The binder, an antibody Fv, covered a mostly helical surface of a STAS/SEC14 domain-containing protein from Thalassomonas, where hydrophobic side chains lay among charged ones. All structures and binding effects were computational predictions, without experimental measurement.

Target: MPYFCTWEAKGVYLRFSGVVTLAEVTESDDAMYEDPRFADIDYFIWDASKVTSLSLSDTQVDITAVRDMRVSLKKDRLKCAFIATEQRLIKQLEQYLEKTKALKICWQMALFQDIDRARQWLSE

Starting binder: VH: EVQLVESGPSLVKPSQTLSLTCSVTGDSISGRDWNWIRKFPGNKLEFMGYIDKDGDAYYKPSLKSRISITRDTSKNQYFLQLNSVTAEDTATYYCARDFDLDGDAFGGFEYWGQGTSVTVSS VL: DIQMTQTTSSLSASLGDGITISCRASQDIILSVNWYQQKPDGTVKLLIYYGIFLNSGVPSRFSGSGSGTDYSLTISNLEQEDIATYFCQQDDSKPVTFGGGTKLEIK

In silico complex, binder last:
Amino acid sequence: MPYFCTWEAKGVYLRFSGVVTLAEVTESDDAMYEDPRFADIDYFIWDASKVTSLSLSDTQVDITAVRDMRVSLKKDRLKCAFIATEQRLIKQLEQYLEKTKALKICWQMALFQDIDRARQWLSE
Amino acid sequence: EVQLVESGPSLVKPSQTLSLTCSVTGDSISGRDWNWIRKFPGNKLEFMGYIDKDGDAYYKPSLKSRISITRDTSKNQYFLQLNSVTAEDTATYYCARDFDLDGDAFGGFEYWGQGTSVTVSS
Amino acid sequence: DIQMTQTTSSLSASLGDGITISCRASQDIILSVNWYQQKPDGTVKLLIYYGIFLNSGVPSRFSGSGSGTDYSLTISNLEQEDIATYFCQQDDSKPVTFGGGTKLEIK
């Protein structure tokens, strides 16, 4: 299994490793979004620090952002921390964040290279 | 490189059945939604229906009693039949493919055929 | 069915101008609107998908905007090749439906 999910007191921690597909990202997102606990979390950590490969086309990035925009209409408060170390993935996440700004998603979103920086940001 | 080409008669008599073929290259018709759209003289576009990834057809309600959409996956083609045509069915007919984003994503018609003009006249 | 309304059936503009084409949905479609260009020869191209995203190969002088029930296509720096009819189309609910079209003429 390329990911695991841990529900925390006020958030969710998702960790991916190795080669990850769009289908696995979509599945993990949908599982979190459909869980009754999702309404009550304050943050979400998307930890891809051990991912070696994840590649999305420009269209796939656009639609991923649209799916998240639709969720944000029902969940209006969330801090999303994305963690990546592989440079191509960092660039792809920066493109995703650009699309979320264009869609005016109300969530606070930020990219980090390590979990400690992400956790510090989430406590602010 | 995905290409759709409409073929069929350019003239059909009233009360007859209009039959069109869409030939697809650069993609497989299995596992995707495939559409028929027409444009009337006066530039109005009408969605007619589609055949889904599982081979089930969906039709615009006003056409449902006289339309059929089918496919032949071995020939990589899908088809339109429109029964009991009248002059009001005179139009340019297009086949089109949606974005394919995991089968339940919404999107525009990414690829269009060049269209085939059909006149219904005595 | 969701009705899409383009109240302007025809626009005239000069080369180099900017124009905006409007489209209204009968209900909130949450950016599920696509824009098409139909050239006089009958060919159809997707310009904008999901309200704001530019399709591959479409010049950046095209842009989409809007929310809720109200959507717009903007074309800046008009060129002769932009003579066409422009359609909005919703895909929030099936069956998908088109606006009545807005014909652009260059004077």

Numbering is sequential along each chain rather than by an antibody scheme. Binder residues are marked heavy or light; all others belong to the target. Each mutant was compared with the template, the best design up to that point.

## Mutant 1

Light I30M changed a CDR-L1 residue resting on M69 and L73, and light D92Q neutralized the CDR-L3 salt-bridge partner of R70. The pair was predicted to be harmful. Methionine kept only L73 and glutamine made no stable contact; either loss could have contributed.

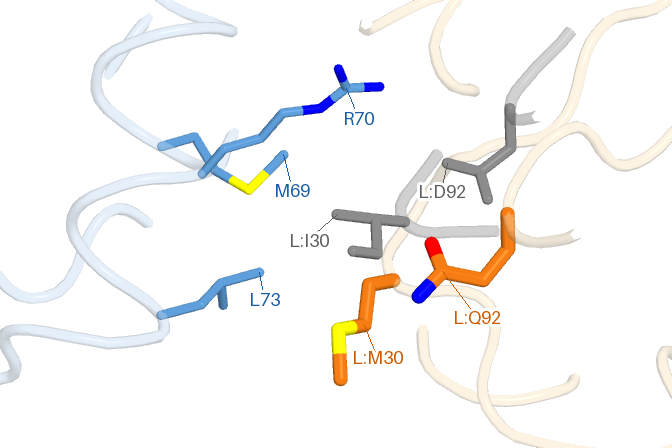
Light I30M and D92Q near M69, R70 and L73, with old side chains gray, new ones orange and target residues blue. Each close-up shows one of several predicted models, with close polar atoms joined by dashes; some don't hold up in repeat predictions, and the text doesn't count them.

## Mutant 2

Heavy G108I enlarged a CDR-H3 residue with no stable target contact. It was predicted to be harmless but was not retained. Isoleucine also missed the target, and the light D92–R70 salt bridge disappeared, suggesting that this bridge was dispensable.

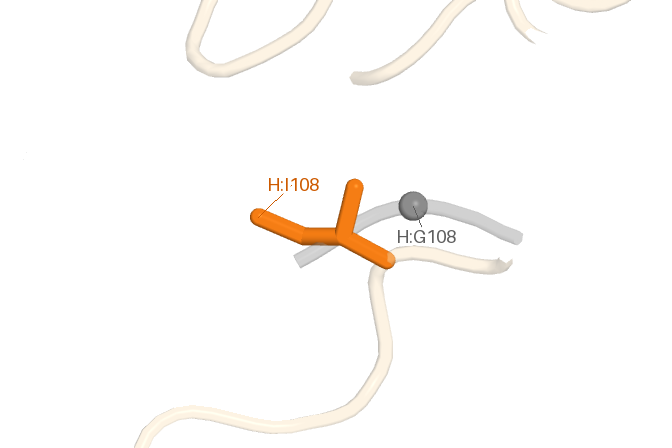
Heavy G108I, with no target residue near enough to draw.

## Mutant 3

Light I52E put a charge in CDR-L2, where isoleucine lay against A102 and L103. This single mutation was predicted to be very harmful. No reliable binding pose emerged, probably because a carboxylate is costly to bury against nonpolar side chains.

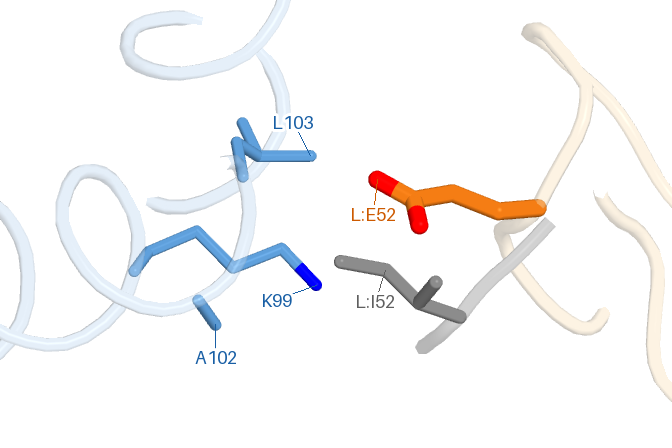
Light I52E near K99, A102 and L103.

## Mutant 4

Heavy D102G and light L31A trimmed residues that grazed L22 and M69/L103, respectively, while light Y50F removed the hydroxyl from a ring lying on V66. The combination was predicted to be harmless, and the template stayed. Both shortened residues lost touch, as did light F53 with V66 and light D92 with R70. Phenylalanine still covered V66, so the ring apparently sufficed there.

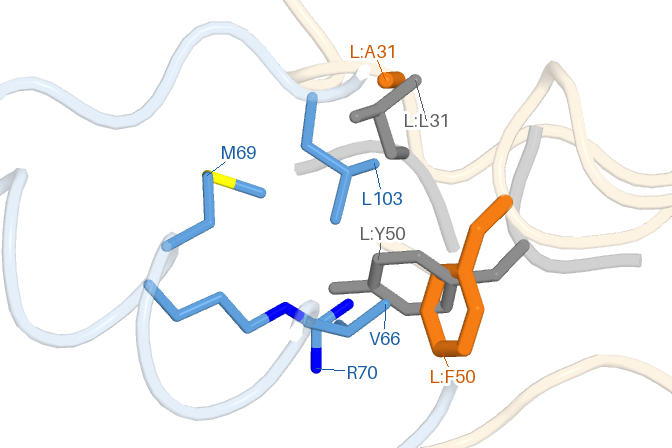
Light Y50F and L31A near V66, M69, R70 and L103.

## Mutant 5

Heavy D102E and light D92E lengthened two acidic side chains, one brushing L22 and the other paired with R70. Predicted to be helpful, they formed the new template. Light E92 kept its salt bridge, heavy E102 lightly touched L22 and Q60, and heavy D104 gained a bridge to R67. Longer reach may have let CDR-H3 settle differently, but neither mutation was tested alone.

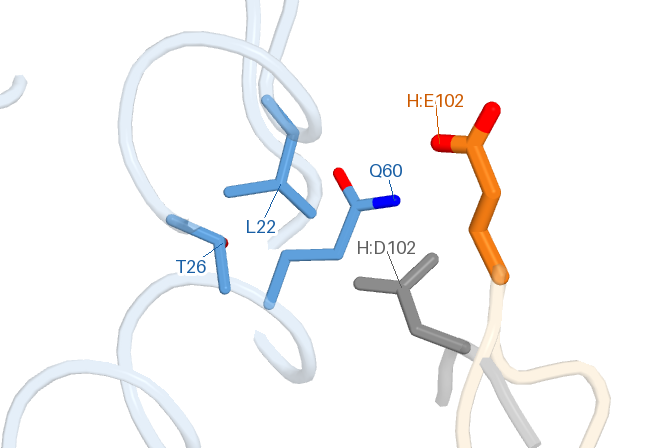
Heavy D102E near L22, T26 and Q60.

## Mutant 6

Light I30L altered the branching of the side chain on M69 and L73, and light N55T changed a CDR-L2 residue lacking steady contacts. Together they were predicted to be harmful. Leucine traded M69 for R70 while threonine stayed clear of the target, hinting at a poorer fit at light position 30.

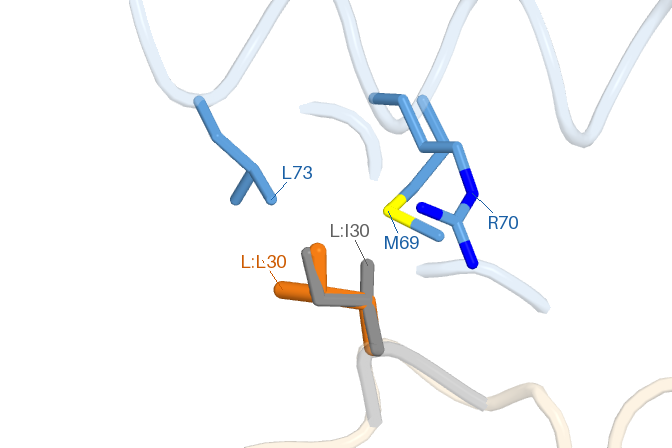
Light I30L near M69, R70 and L73.

## Mutant 7

Light S32W enlarged a residue just touching R70, and light F53L removed a ring spanning D62, V66, K99 and L103. The predicted effect was severely harmful. The model found no dependable pose; tryptophan may have crowded R70, although the mutations were not separated.

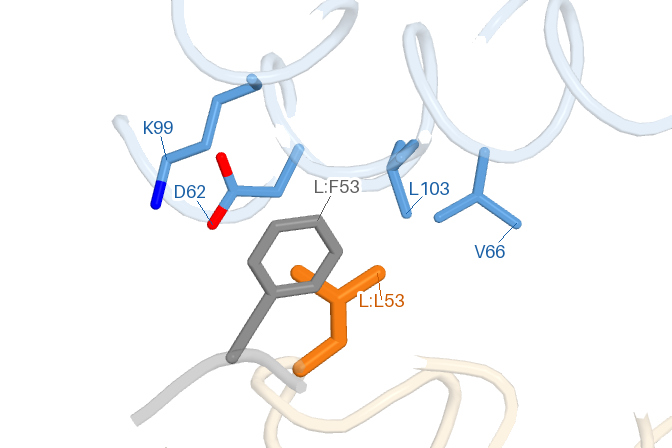
Light F53L near D62, V66, K99 and L103.

## Mutant 8

Heavy F99L changed a residue that had no stable contact in this template. It came with light I30L, at the M69/L73 contact, and light L31V, which barely reached L103. The set was predicted to be harmful. Light V31 gained M69, heavy L101 met T59 and heavy E102 hydrogen-bonded to Q60, but light L30 only skimmed its neighbors, again suggesting a poor fit.

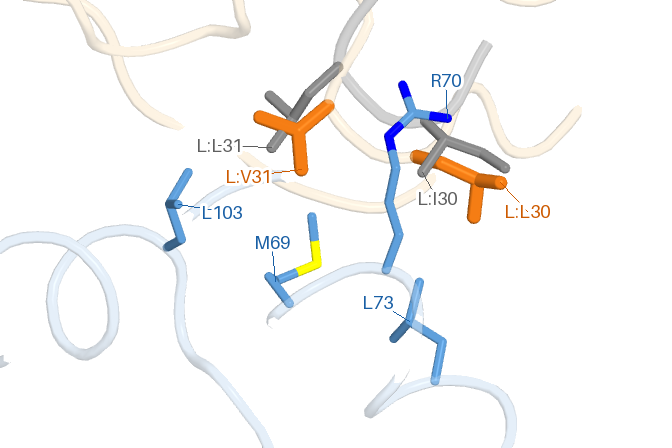
Light I30L and L31V near M69, R70, L73 and L103.

## Mutant 9

Heavy D104T removed the R67 salt bridge, light L31F enlarged the residue grazing L103, and light F53L replaced the ring over D62, V66, K99 and L103. This trio was predicted to be helpful and became the template.

Heavy T104 lay on I63, light F31 on M69 and L73, and light L53 on D62, I63 and V66. Heavy L101 and E102 met T59, with the glutamate also hydrogen-bonding to S57, while light Y49 left D62 and light I52 left A102. Better nonpolar coverage plausibly outweighed the losses. The tolerance of light L53 also pointed to tryptophan as the problem in mutant 7.

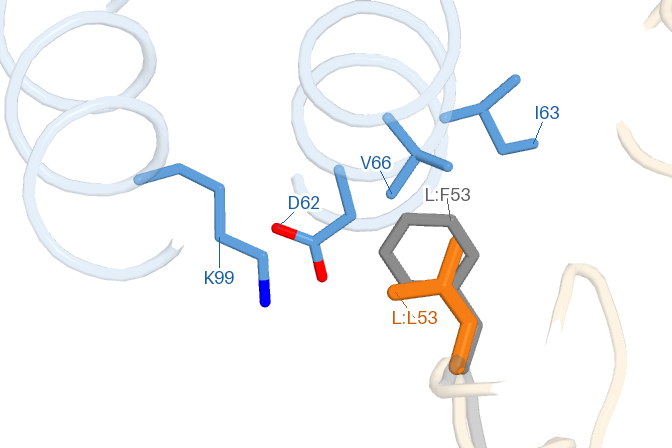
Light F53L near D62, I63, V66 and K99, with the old binder laid onto the new pose.

## Mutant 10

Heavy G31N changed a noncontacting CDR-H1 residue, and heavy T104D restored aspartate where threonine touched I63. These were predicted to be strongly harmful. The R67 bridge returned, but heavy D104 left I63 and CDR-H3 lost S57 and T59. Packing may have mattered more than the charge pair, though losing the flexible glycine could also have contributed.

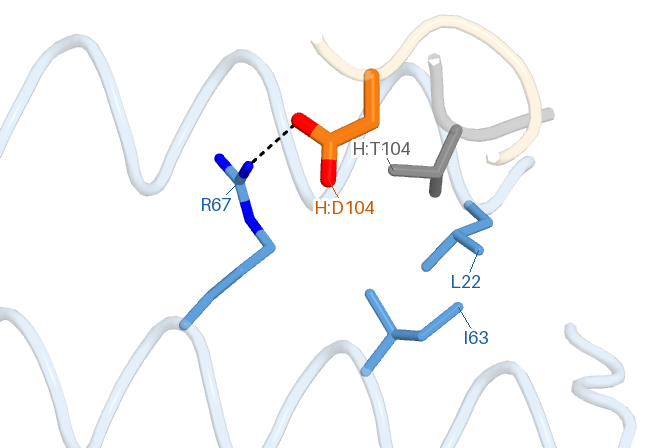
Heavy T104D near L22, I63 and R67.

## Mutant 11

Heavy L101F enlarged the residue on T59, and light F31I removed the ring on M69 and L73. The prediction was a markedly harmful effect. Heavy F101 reached L22, Q60, I63 and R67, and light I31 reached V66, M69 and R70. However, heavy E102 lost T59 and its hydrogen bonds to S57 and Q60, so the new ring may have displaced its neighbor.

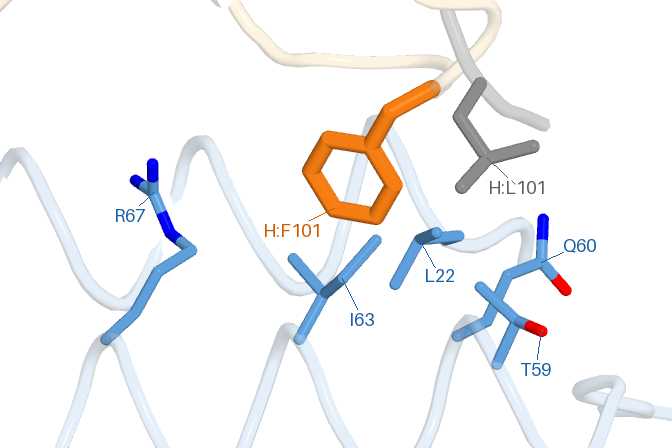
Heavy L101F near L22, T59, Q60, I63 and R67.

## Mutant 12

Heavy E102D shortened the residue engaging S57, T59 and Q60, heavy T104D changed the I63 contact, and light I30L altered a residue then packed and backbone-bonded against R70. They were predicted to be very harmful, and no credible pose remained. Both aspartates had been tolerated in the starting design, so their effect probably depended on context.

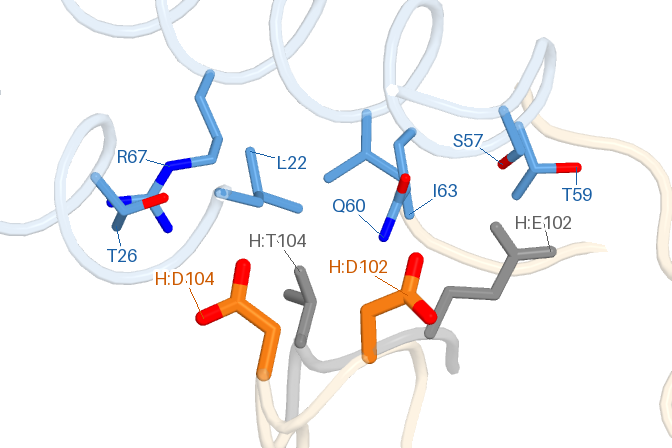
Heavy E102D and T104D near S57, T59, Q60, I63 and R67, laid onto the template's pose.

## Mutant 13

Heavy L101E and E102L swapped the residues on T59 and on S57/T59/Q60. Light Y50N removed a ring that covered V66, R67 and R70 and hydrogen-bonded to R70. A harmful effect was predicted. Heavy E101 contacted T59, Q60 and I63, and heavy L102 contacted L22, I63 and R67. Light N50 kept V66 and the hydrogen bond but covered less surface, one possible cause alongside the relocated charge.

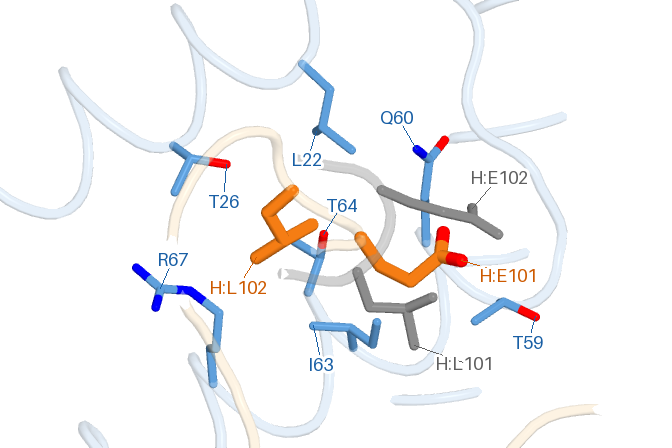
Heavy E102L and L101E near L22, T59, Q60, I63 and R67, with the old binder laid onto the new pose.

## Mutant 14

Light I30A shortened the residue packed and backbone-bonded against R70. On its own it was predicted to be helpful, and it was carried forward. The pose shifted: alanine met L73, the heavy A105 backbone hydrogen-bonded to R70, and heavy E102 exchanged S57 and T59 for I63 and another Q60 hydrogen bond. Less bulk probably allowed the Fv to reseat.

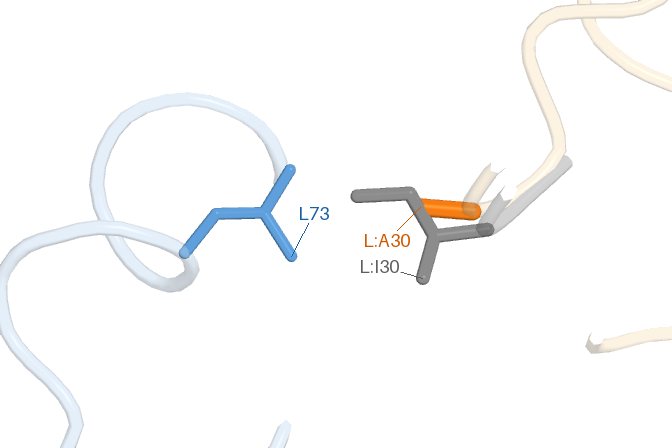
Light I30A near L73, with the old binder laid onto the new pose.

## Mutant 15

Heavy F106L removed a ring from V66, and light A30L enlarged the residue on L73. This pairing was predicted to be harmful. The pose moved again, with light L30 reaching R70, L73 and K74 and heavy L106 touching I63. Heavy E102 and T104 both left I63, suggesting that gains at CDR-L1 came at the expense of CDR-H3.

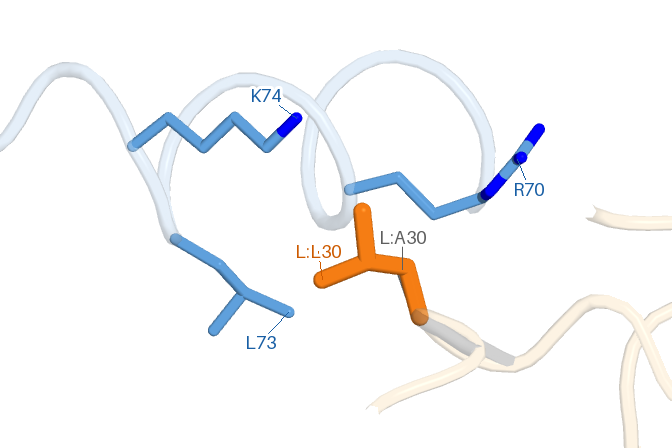
Light A30L near R70, L73 and K74, with the old binder laid onto the new pose.

## Mutant 16

Heavy L101F enlarged a residue on I63, heavy E102T shortened the Q60 hydrogen-bond partner, and light F31Y added a hydroxyl to the ring on L103 and K104. The three were predicted to be highly harmful. Without a trustworthy pose, contacts offered no explanation, although heavy F101 had also accompanied a large decline in mutant 11.

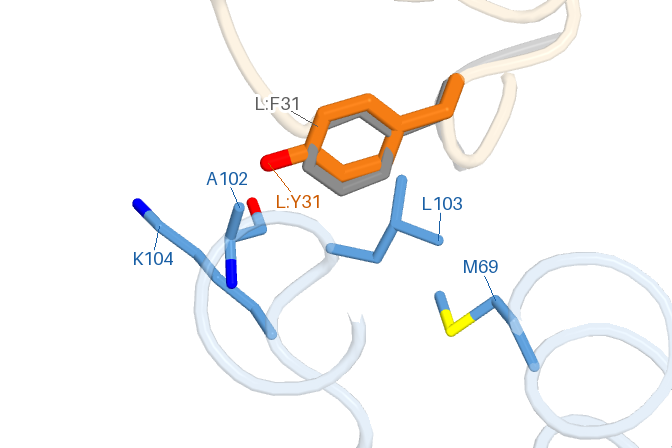
Light F31Y near M69, A102, L103 and K104, laid onto the template's pose.

## Design preferences

The best design was mutant 14, carrying heavy D102E and D104T and light I30A, L31F, F53L and D92E. Its predicted binding was far better than that of the starting design, with moderate confidence in the modelled interface.

Final binder: VH: EVQLVESGPSLVKPSQTLSLTCSVTGDSISGRDWNWIRKFPGNKLEFMGYIDKDGDAYYKPSLKSRISITRDTSKNQYFLQLNSVTAEDTATYYCARDFDLEGTAFGGFEYWGQGTSVTVSS VL: DIQMTQTTSSLSASLGDGITISCRASQDIAFSVNWYQQKPDGTVKLLIYYGILLNSGVPSRFSGSGSGTDYSLTISNLEQEDIATYFCQQDESKPVTFGGGTKLEIK

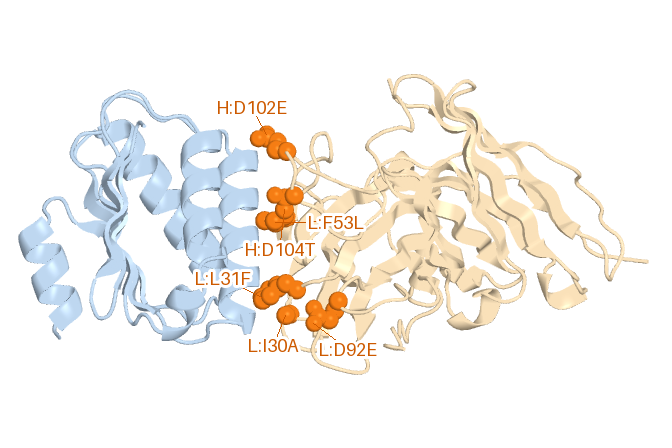
The final complex, with the target pale blue, the binder pale orange and side chains differing from the start as orange spheres.

The predictions favored mainly nonpolar coverage of this surface. In CDR-H3, heavy L101 and the small, uncharged T104 covered I63, heavy F106 covered V66, and hydrogen bonds ran from heavy E102 to Q60 and from the heavy A105 backbone to R70. The light chain supplied rings at 31 (on L103 and K104) and 50 (on V66, M69 and L103), leucine at 53 (on D62 and K99), and a framework hydrogen bond from S67 to K104.

The two isolated effects favored a small residue at light 30, beside L73, and a hydrophobic rather than acidic one at light 52, against A102 and L103. Combined mutations argued less directly against leucine at light 30, tryptophan at light 32 and phenylalanine at heavy 101. The predictions did not favor restoring the R67 salt bridge at the cost of packing on I63.